# Edits to a nanobody against a WGR domain-containing protein

The target is a WGR domain-containing protein from a Thorarchaeota archaeon, possibly a single domain of it.

Target sequence: MGTNSKSTGQLIQVNPINGTQQFWNGELNGKSVTIHFGKVGTPGHRGSREFPSANAAEQFLALRVRQKLEEGYKPLPLRNNRR

Starting nanobody (the binder), numbered sequentially like the target: QVQLVESGGGLVQAGGSLRLSCAASGRTLSTYSVGWFRQAPGKEREIVGAINPGGDETYYADSVRGRVTISRDYAQNTVYLQMNSLKPEDTAVYYCAASRRNWDDWDSDSSSQQYWGQGTQVTVSS

Modelled complex:
């Protein structure tokens, strides 16, 4: 249990041309980043990348989240069940 | 426009290896992400892996992770998919695709900004 996985949570983009919704999320586990993405309502695609270090993996995931936000993805609204 | 042509498919025994090529004409692939997809009879097309324009970011589907490697050769305007330890389940038509979007923003239904090859058959016998 030296490393715990971290998740970006679900990011959603609505395609402005045809109204379809795309999802994207990343998961950091040690030196590995797993990205799960696709069209909302489908199983989507999962892909992983190994990095030379856990720090490199974390930096990459942070960069990719910033890029997704710049592309118009937004966090999925969370249920207001947190105090 | 970009034209993509896959080659290198064929019949191979389980446990064997193949290298697929995706050669481009019309434009250089240097500003494109390139993905490999496959479609088996009766199944949906699924991603196999992808490589970014810079060549330093590669992603692989869980079903092939550890068995495939994607690389690119800018001088030859070609992207490769090296497949090892092939299984009968890898039997499919393999397609390459190019897009200016990162591979993790691809939607096979929204292809106006994506270019696709015609496919190359890979058959893995047991």
């Amino acid at each position: 249990m030296g490393t715990n996985s971290k998740s970006t949570g679900q990011l959603i983009q609505v395609n402005p041309i045809n109204g379809t919704q795309q999802f994207w999320n990343g998961e950091l586990n040690g030196k590995s980043v797993t990205i799960h993405f696709g069209k909302v309502g489908t199983p989507g695609h999962r892909g992983s990348r190994e990095f030379p270090s856990a720090n490199a993996a974390e930096q990459f995931l942070a960069l990719r989240v910033r890029q997704k936000l710049e592309e118009g993805y937004k966090p999925l609204p969370l249920r207001n069940n947190r105090r | 426009q970009v034209q993509l042509v896959e080659s290198g498919g064929g019949l191979v025994q389980a446990g064997g290896s193949l290298r697929l090529s995706c050669a481009a004409s019309g434009r250089t692939l240097s500003t494109y992400s390139v993905g490999w997809f496959r479609q088996a009879p009766g199944k949906e097309r699924e991603i196999v892996g992808a490589i970014n324009p810079g060549g330093d970011e590669t992603y692989y589907a869980d079903s092939v992770r550890g068995r495939v490697t994607i690389s690119r050769d800018y001088a030859q305007n070609t992207v490769y998919l090296q497949m090892n330890s092939l299984k009968p389940e890898d039997t499919a038509v393999y397609y390459c695709a190019a897009s200016r979007r990162n591979w993790d923003d691809w939607d096979s239904d929204s292809s106006s900004q994506q270019y696709w090859g015609q496919g190359t058959q890979v058959t893995v016998s047991s």

All structures and effects on binding described here are inferred by computation, not observed in experiments.

Round 1. The edit D56R falls in the binder's CDR2, where the aspartate hydrogen-bonds through backbone to target R49. It is expected to hurt, and the starting design remains the current lead. The variant has no reliable pose, perhaps because a positive charge replaces a negative one beside a target arginine.

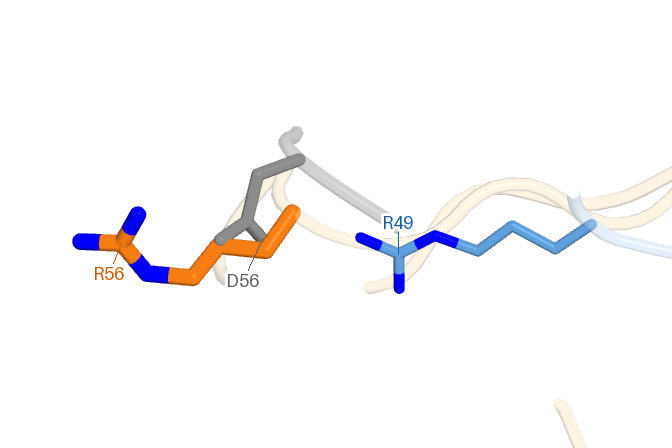
D56R near target R49, overlaid on the earlier pose, with the old side chain gray, the new one orange and target residues blue. Throughout, dashed lines are the polar contacts of just the one model drawn; the discussion ignores those that don't recur across predictions.

Round 2. W106P replaces a CDR3 tryptophan that only grazes target F37. The variant comes out behind in the prediction, with no dependable placement. So light a contact explains little, but proline restricts the backbone and may reshape the loop.

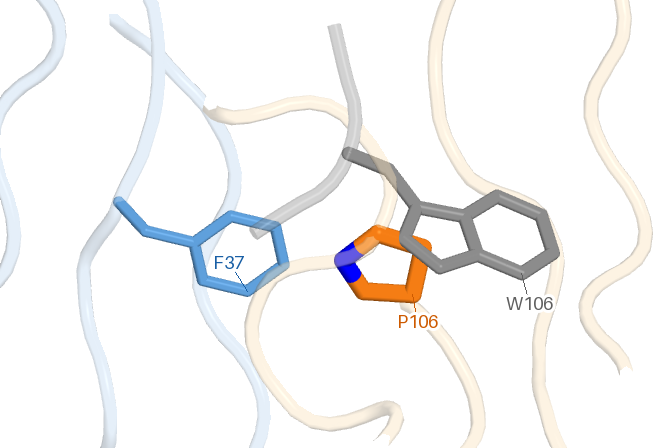
W106P beside target F37.

Round 3. D56F, D105E and D107G are made together. Binder D56 bonds to target R49, and D107 brushes target Q22. In CDR3, D105 forms a salt bridge with target K68, hydrogen-bonds to and rests against Y73, and lies near the like-charged E71. The set is predicted to be harmful. The pose becomes uncertain, and no single edit can be blamed.

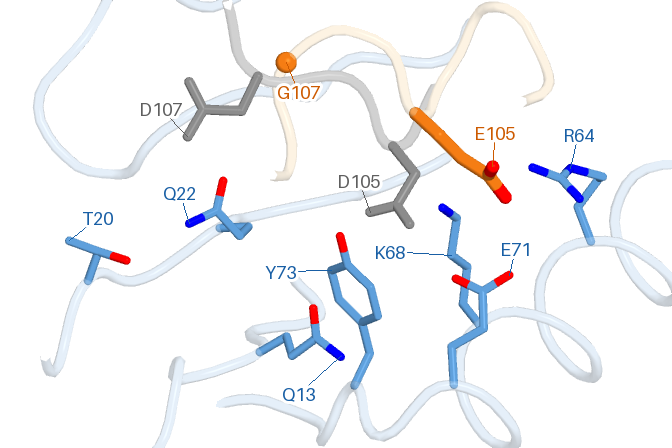
D105E and D107G with target residues including Q22, K68, E71 and Y73.

Round 4. D105L alone changes the aspartate that engages target K68 and Y73. It is predicted to diminish binding, and no convincing complex emerges. Leucine removes the charge near target E71 but cannot form the salt bridge or side-chain hydrogen bond, which probably matter more.

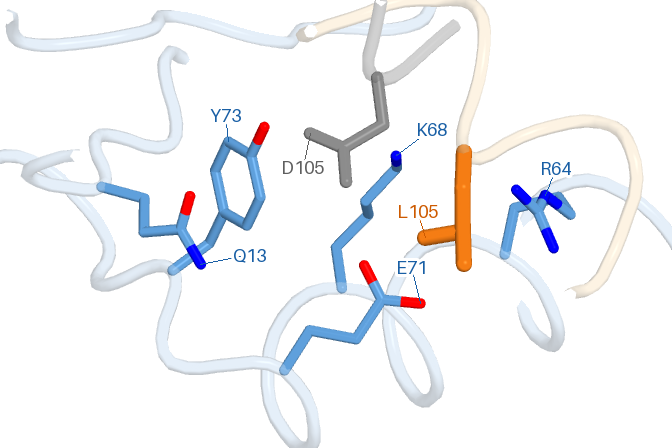
D105L among target K68, E71 and Y73.

Round 5. D56P, E57Q and D109A alter the binder's link to target R49, a CDR2 glutamate that lies against R49 and F60 and pairs with R64, and a CDR3 aspartate that skims K39. Together they are expected to hurt. No pose is well defined; losing negative charge against a basic surface is a plausible cause.

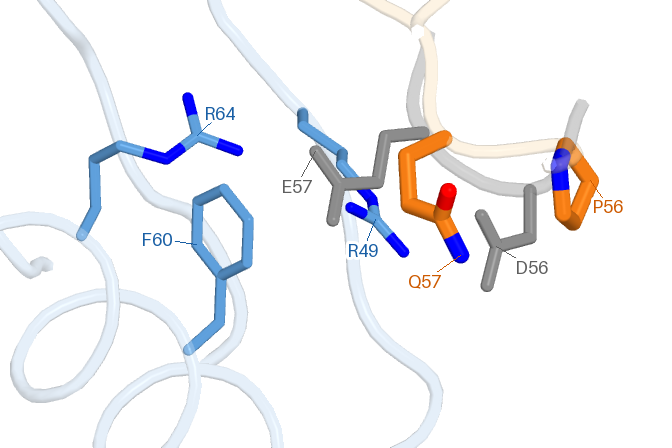
E57Q and D56P on the earlier pose, with target R49, F60 and R64.

Round 6. The edits are Y59E, D104W and D105Y. Binder Y59, in CDR2, rests on target I35, R49 and F60 and hydrogen-bonds to R64. Binder D104, in CDR3, touches target W24, I35 and F37, hydrogen-bonds to W24 and K68, and forms salt bridges with R64 and K68; D105 engages K68 and Y73. The combination comes out behind in the prediction and cannot be placed with confidence. It likely sacrifices both aromatic packing and charge pairing.

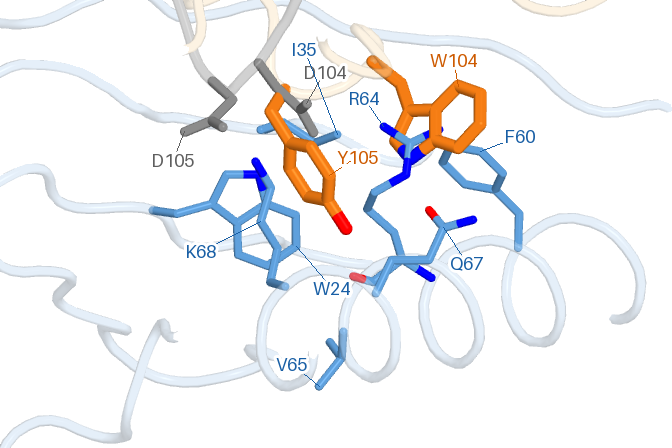
D104W and D105Y on the earlier pose, with target W24, I35, R64 and K68.

Round 7. Y59F, N102Q and W103V are combined. Binder Y59 contacts target I35, R49, F60 and R64. In CDR3, N102 lightly touches target R64, Q67 and E71, while W103 covers I35, F37 and G47. The set is predicted to boost binding greatly and becomes the current lead.

Binder F59 now covers the patch that W103 occupied, V103 only grazes target R64, and Q102 lies along R64 and hydrogen-bonds to E71. Framework residues I47 and D62 gain backbone hydrogen bonds with target H45 and R46, respectively, although the binder's D56–R49, E57–F60 and D104–W24 links to the target lapse. Shrinking residue 103 may let the phenyl ring settle on the hydrophobic patch and draw the framework closer, but the edits' shares cannot be separated.

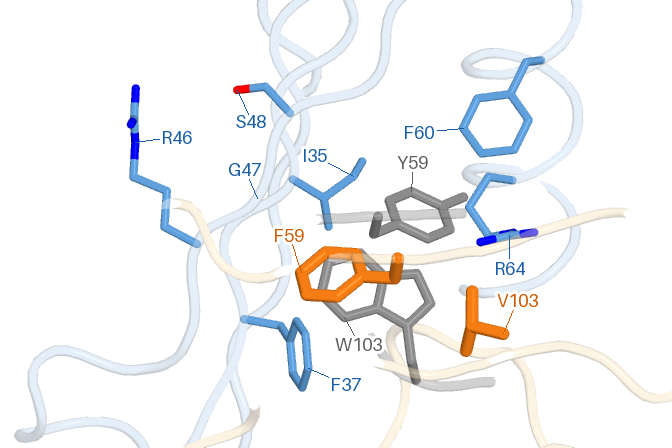
Y59F and W103V with target I35, F37, G47 and R64.

Round 8. W106P is made in the current lead, where the tryptophan sits against target F37 and hydrogen-bonds through backbone to Q22. It is expected to hurt badly. Proline touches target Q22, F37 and G38, but the hydrogen bond disappears, as does that from binder D105 to target Y73. Its rigid backbone, lacking an amide hydrogen, probably suits this loop poorly.

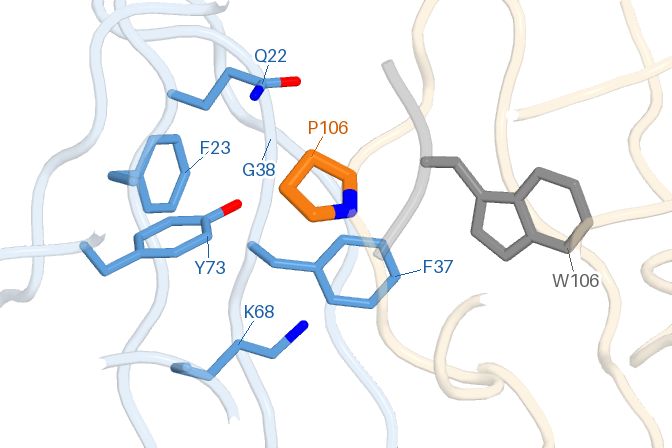
W106P with target Q22, F37 and G38.

Round 9. V103P, S108P and S112G all fall in CDR3. Binder V103 skims target R64, S108 hydrogen-bonds to Q22 and leans on K39, and S112 has no lasting contact. The variant comes out far behind in the prediction. P108 merely brushes target H45, the other new residues make no stable contact, and binder F59 leaves target I35. Altered loop geometry may be spreading through the interface.

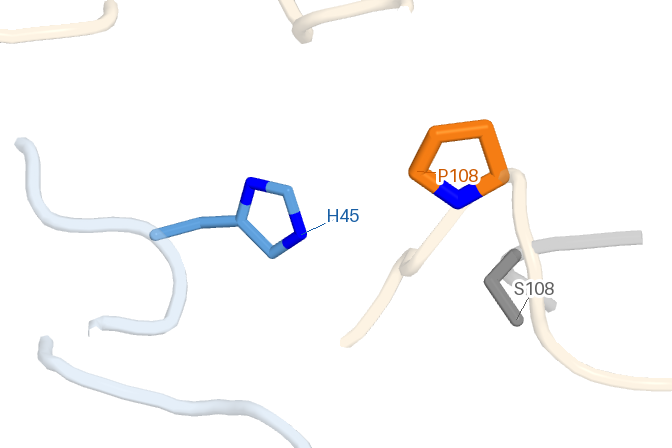
S108P near target H45, with the old binder overlaid on the new pose.

Round 10. E57D, D104W and S108H change the binder's salt bridge to target R64, the aspartate held between R64 and K68, and the serine touching Q22 and K39. They are predicted to be very harmful, leaving no trustworthy pose. Burying a bulky neutral ring between basic residues is one likely cause.

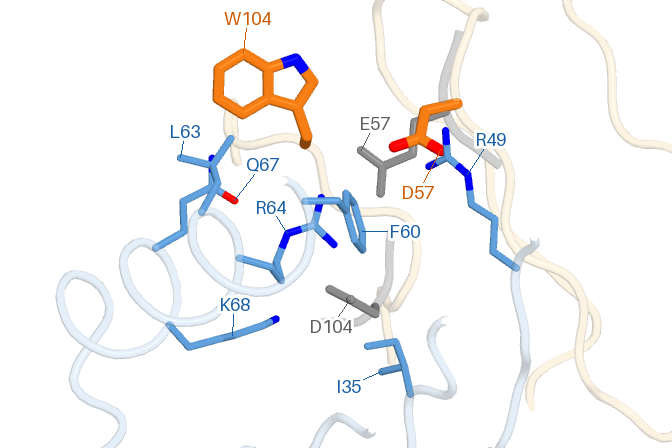
D104W and E57D on the earlier pose, with target R49, F60, R64 and K68.

Round 11. The edits are D56N, F59T and V103Q. Binder D56 has no persistent contact, F59 covers target I35, F37 and G47, and V103 grazes R64. The set is predicted to diminish binding sharply, and the pose is unresolved. Threonine may be too small and polar for that patch, though it is not tested alone.

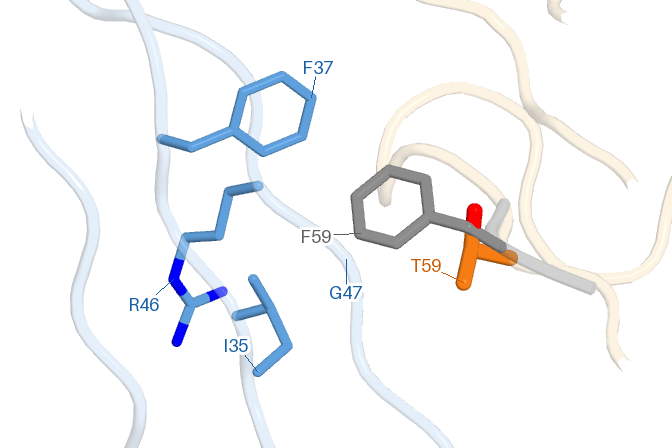
F59T on the earlier pose, with target I35, F37, R46 and G47.

Round 12. D56R is made in the current lead, where the aspartate does not consistently reach the target. It is expected to hurt. The arginine makes no stable contact either, while contacts shift elsewhere: binder Q102 trades its hydrogen bond to target E71 for one to R64. Direct contacts do not explain the result; longer-range repulsion might.

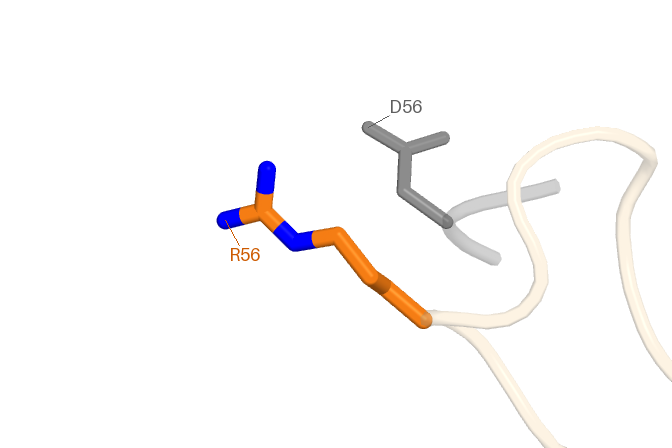
D56R, with no target residue close enough to draw.

Round 13. E57D, F59W and Q102H change the binder's partner for target R64, its ring on I35, F37 and G47, and the glutamine touching R64 and E71. The variant comes out far behind in the prediction. D57 pairs with target R49 instead, W59 moves off I35 toward H45 and R46, and H102 lies on F60 and R64 without bonding to E71. Binder D104 loses its bonds to target K68, suggesting that the combined changes dislodge CDR3.

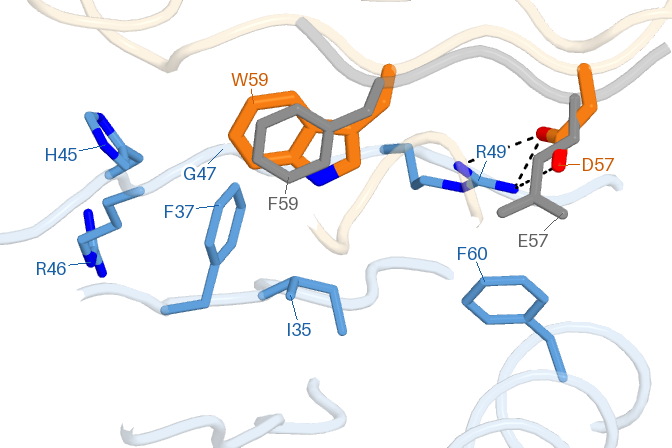
F59W and E57D with target residues including I35, F37, H45 and R49.

Round 14. S108T adds a methyl group to the CDR3 serine that hydrogen-bonds to target Q22 and leans on K39. It is predicted to be helpful and is carried forward in the current lead. Threonine itself only brushes target H45, but binder D104 regains its hydrogen bond and packing with target W24, and binder E57 returns to target F60. The benefit seems indirect, perhaps because the branched side chain favors a better-fitting loop shape.

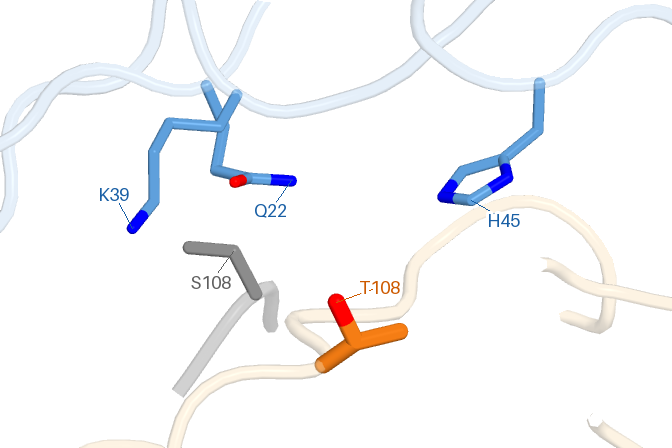
S108T with target Q22, K39 and H45.

Round 15. D56K, F59L and S111V replace an aspartate skimming target R49, the ring on I35, F37 and G47, and a CDR3 serine with no regular contact. They are expected to hurt considerably. K56 still skims R49, V111 remains unengaged, and L59 touches target F37, G47 and S48 but not I35. Binder R101 also loses its hydrogen bond to target Q13. Poorer coverage of the patch and added positive charge may both contribute.

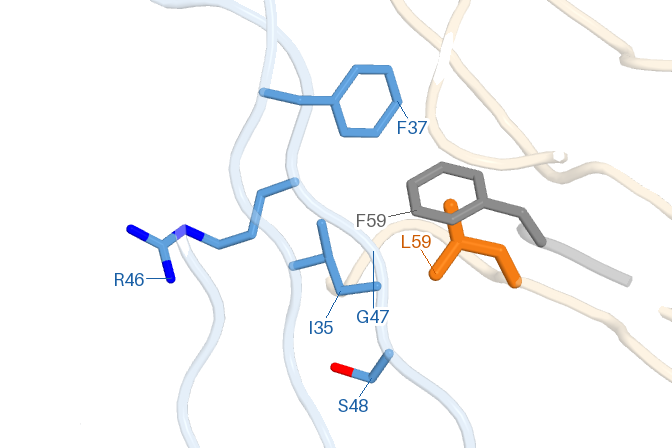
F59L with target I35, F37, G47 and S48.

Round 16. Q102F replaces the CDR3 glutamine that lies along target R64 and now hydrogen-bonds to K68 and E71. It is predicted to diminish binding greatly. Phenylalanine rests on target R64 and Q67, but its ring cannot make those hydrogen bonds. This charged helix face appears to need a well-placed polar group.

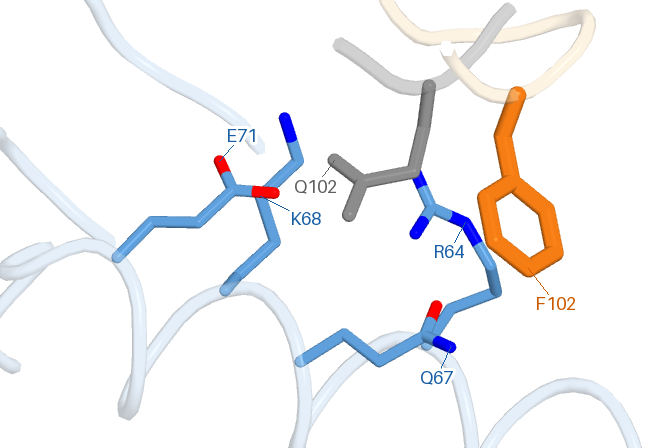
Q102F with target R64, Q67, K68 and E71.

Round 17. D104S shortens the binder aspartate that pairs with target R64 and K68, hydrogen-bonds to W24, and nestles against I35 and F37. The edit is predicted to be very harmful, and no reliable pose remains. Serine is polar but probably lacks the charge and reach this site needs.

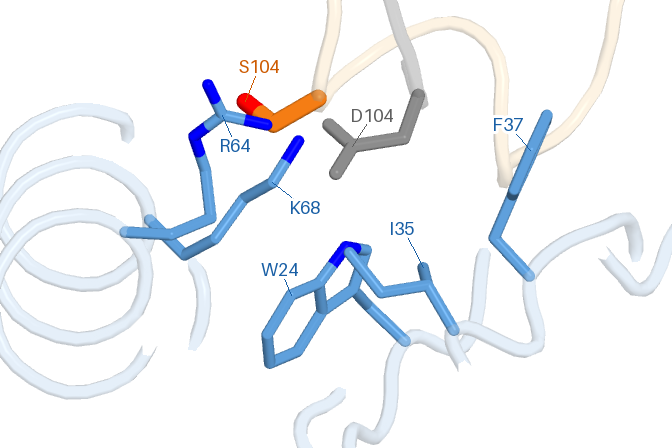
D104S on the earlier pose, with target W24, I35, F37, R64 and K68.

Round 18. D104W alone changes the same aspartate, set between target W24, R64 and K68. It comes out far behind in the prediction, again without a credible placement. Since small and large neutral replacements both fare poorly, the carboxylate is the likely requirement.

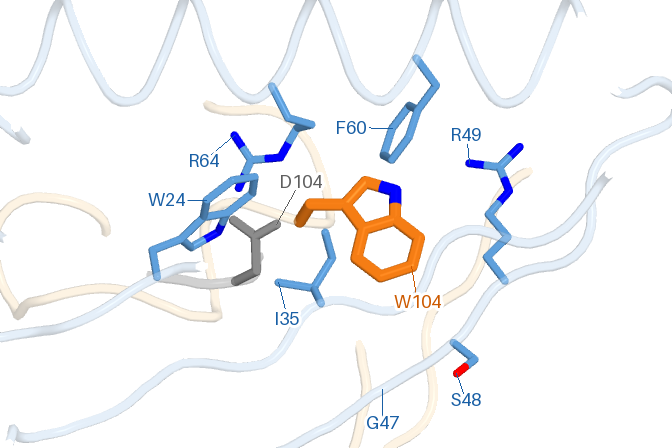
D104W with target residues including W24, I35, F60 and R64.

Round 19. D109S changes a CDR3 aspartate that now forms a salt bridge with target K39. It is predicted to be harmless but brings no gain, so the current lead stands. Serine only grazes K39, suggesting that this bridge contributes little.

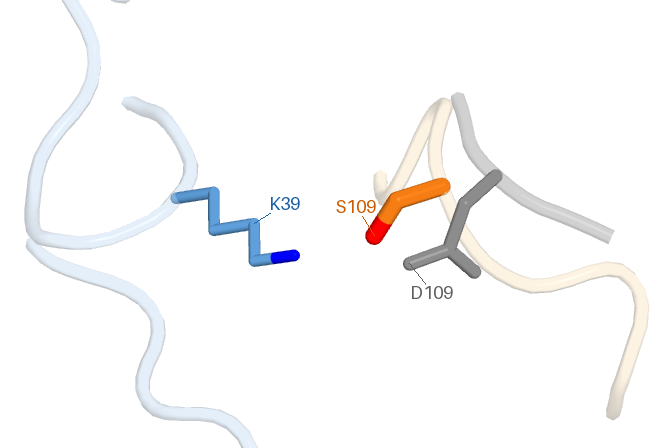
D109S beside target K39.

The best design overall carries Y59F, N102Q, W103V and S108T. It comes out far ahead of the start in the prediction, with a confidently modelled interface.

Final sequence: QVQLVESGGGLVQAGGSLRLSCAASGRTLSTYSVGWFRQAPGKEREIVGAINPGGDETFYADSVRGRVTISRDYAQNTVYLQMNSLKPEDTAVYYCAASRRQVDDWDTDSSSQQYWGQGTQVTVSS

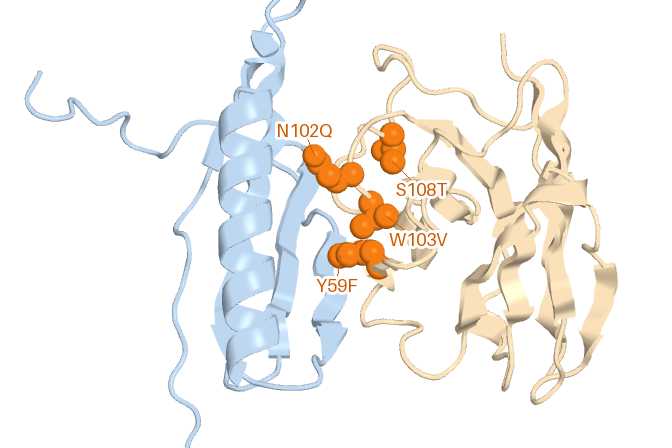
The final complex, with the target pale blue, the binder pale orange and side chains that differ from the start as orange spheres.

Against this target, the predictions favor a binder that covers the hydrophobic strand surface and complements the charged helix beside it. Aspartate at binder 104, pairing with target R64 and K68 and hydrogen-bonding to W24, is the clearest requirement. It is supported by aspartate at 105 for K68 and Y73, glutamine at 102 for K68 and E71, and probably glutamate at 57 for R64. Phenylalanine at 59 suits target I35, F37 and G47 when accompanied by valine at 103, although neither is tested alone. Tryptophan at 106 is favored against target F37, and threonine at 108 appears to help indirectly. Binder R101 reaches target Q13 and E71, and framework I47, D62 and R65 meet the strand from H45 to S48, but none of these is edited.

The predictions disfavor neutral replacements at binder 104, hydrophobic ones at 102 or 105, proline at 106 and positive charge at 56. The salt bridge from binder 109 to target K39 appears optional.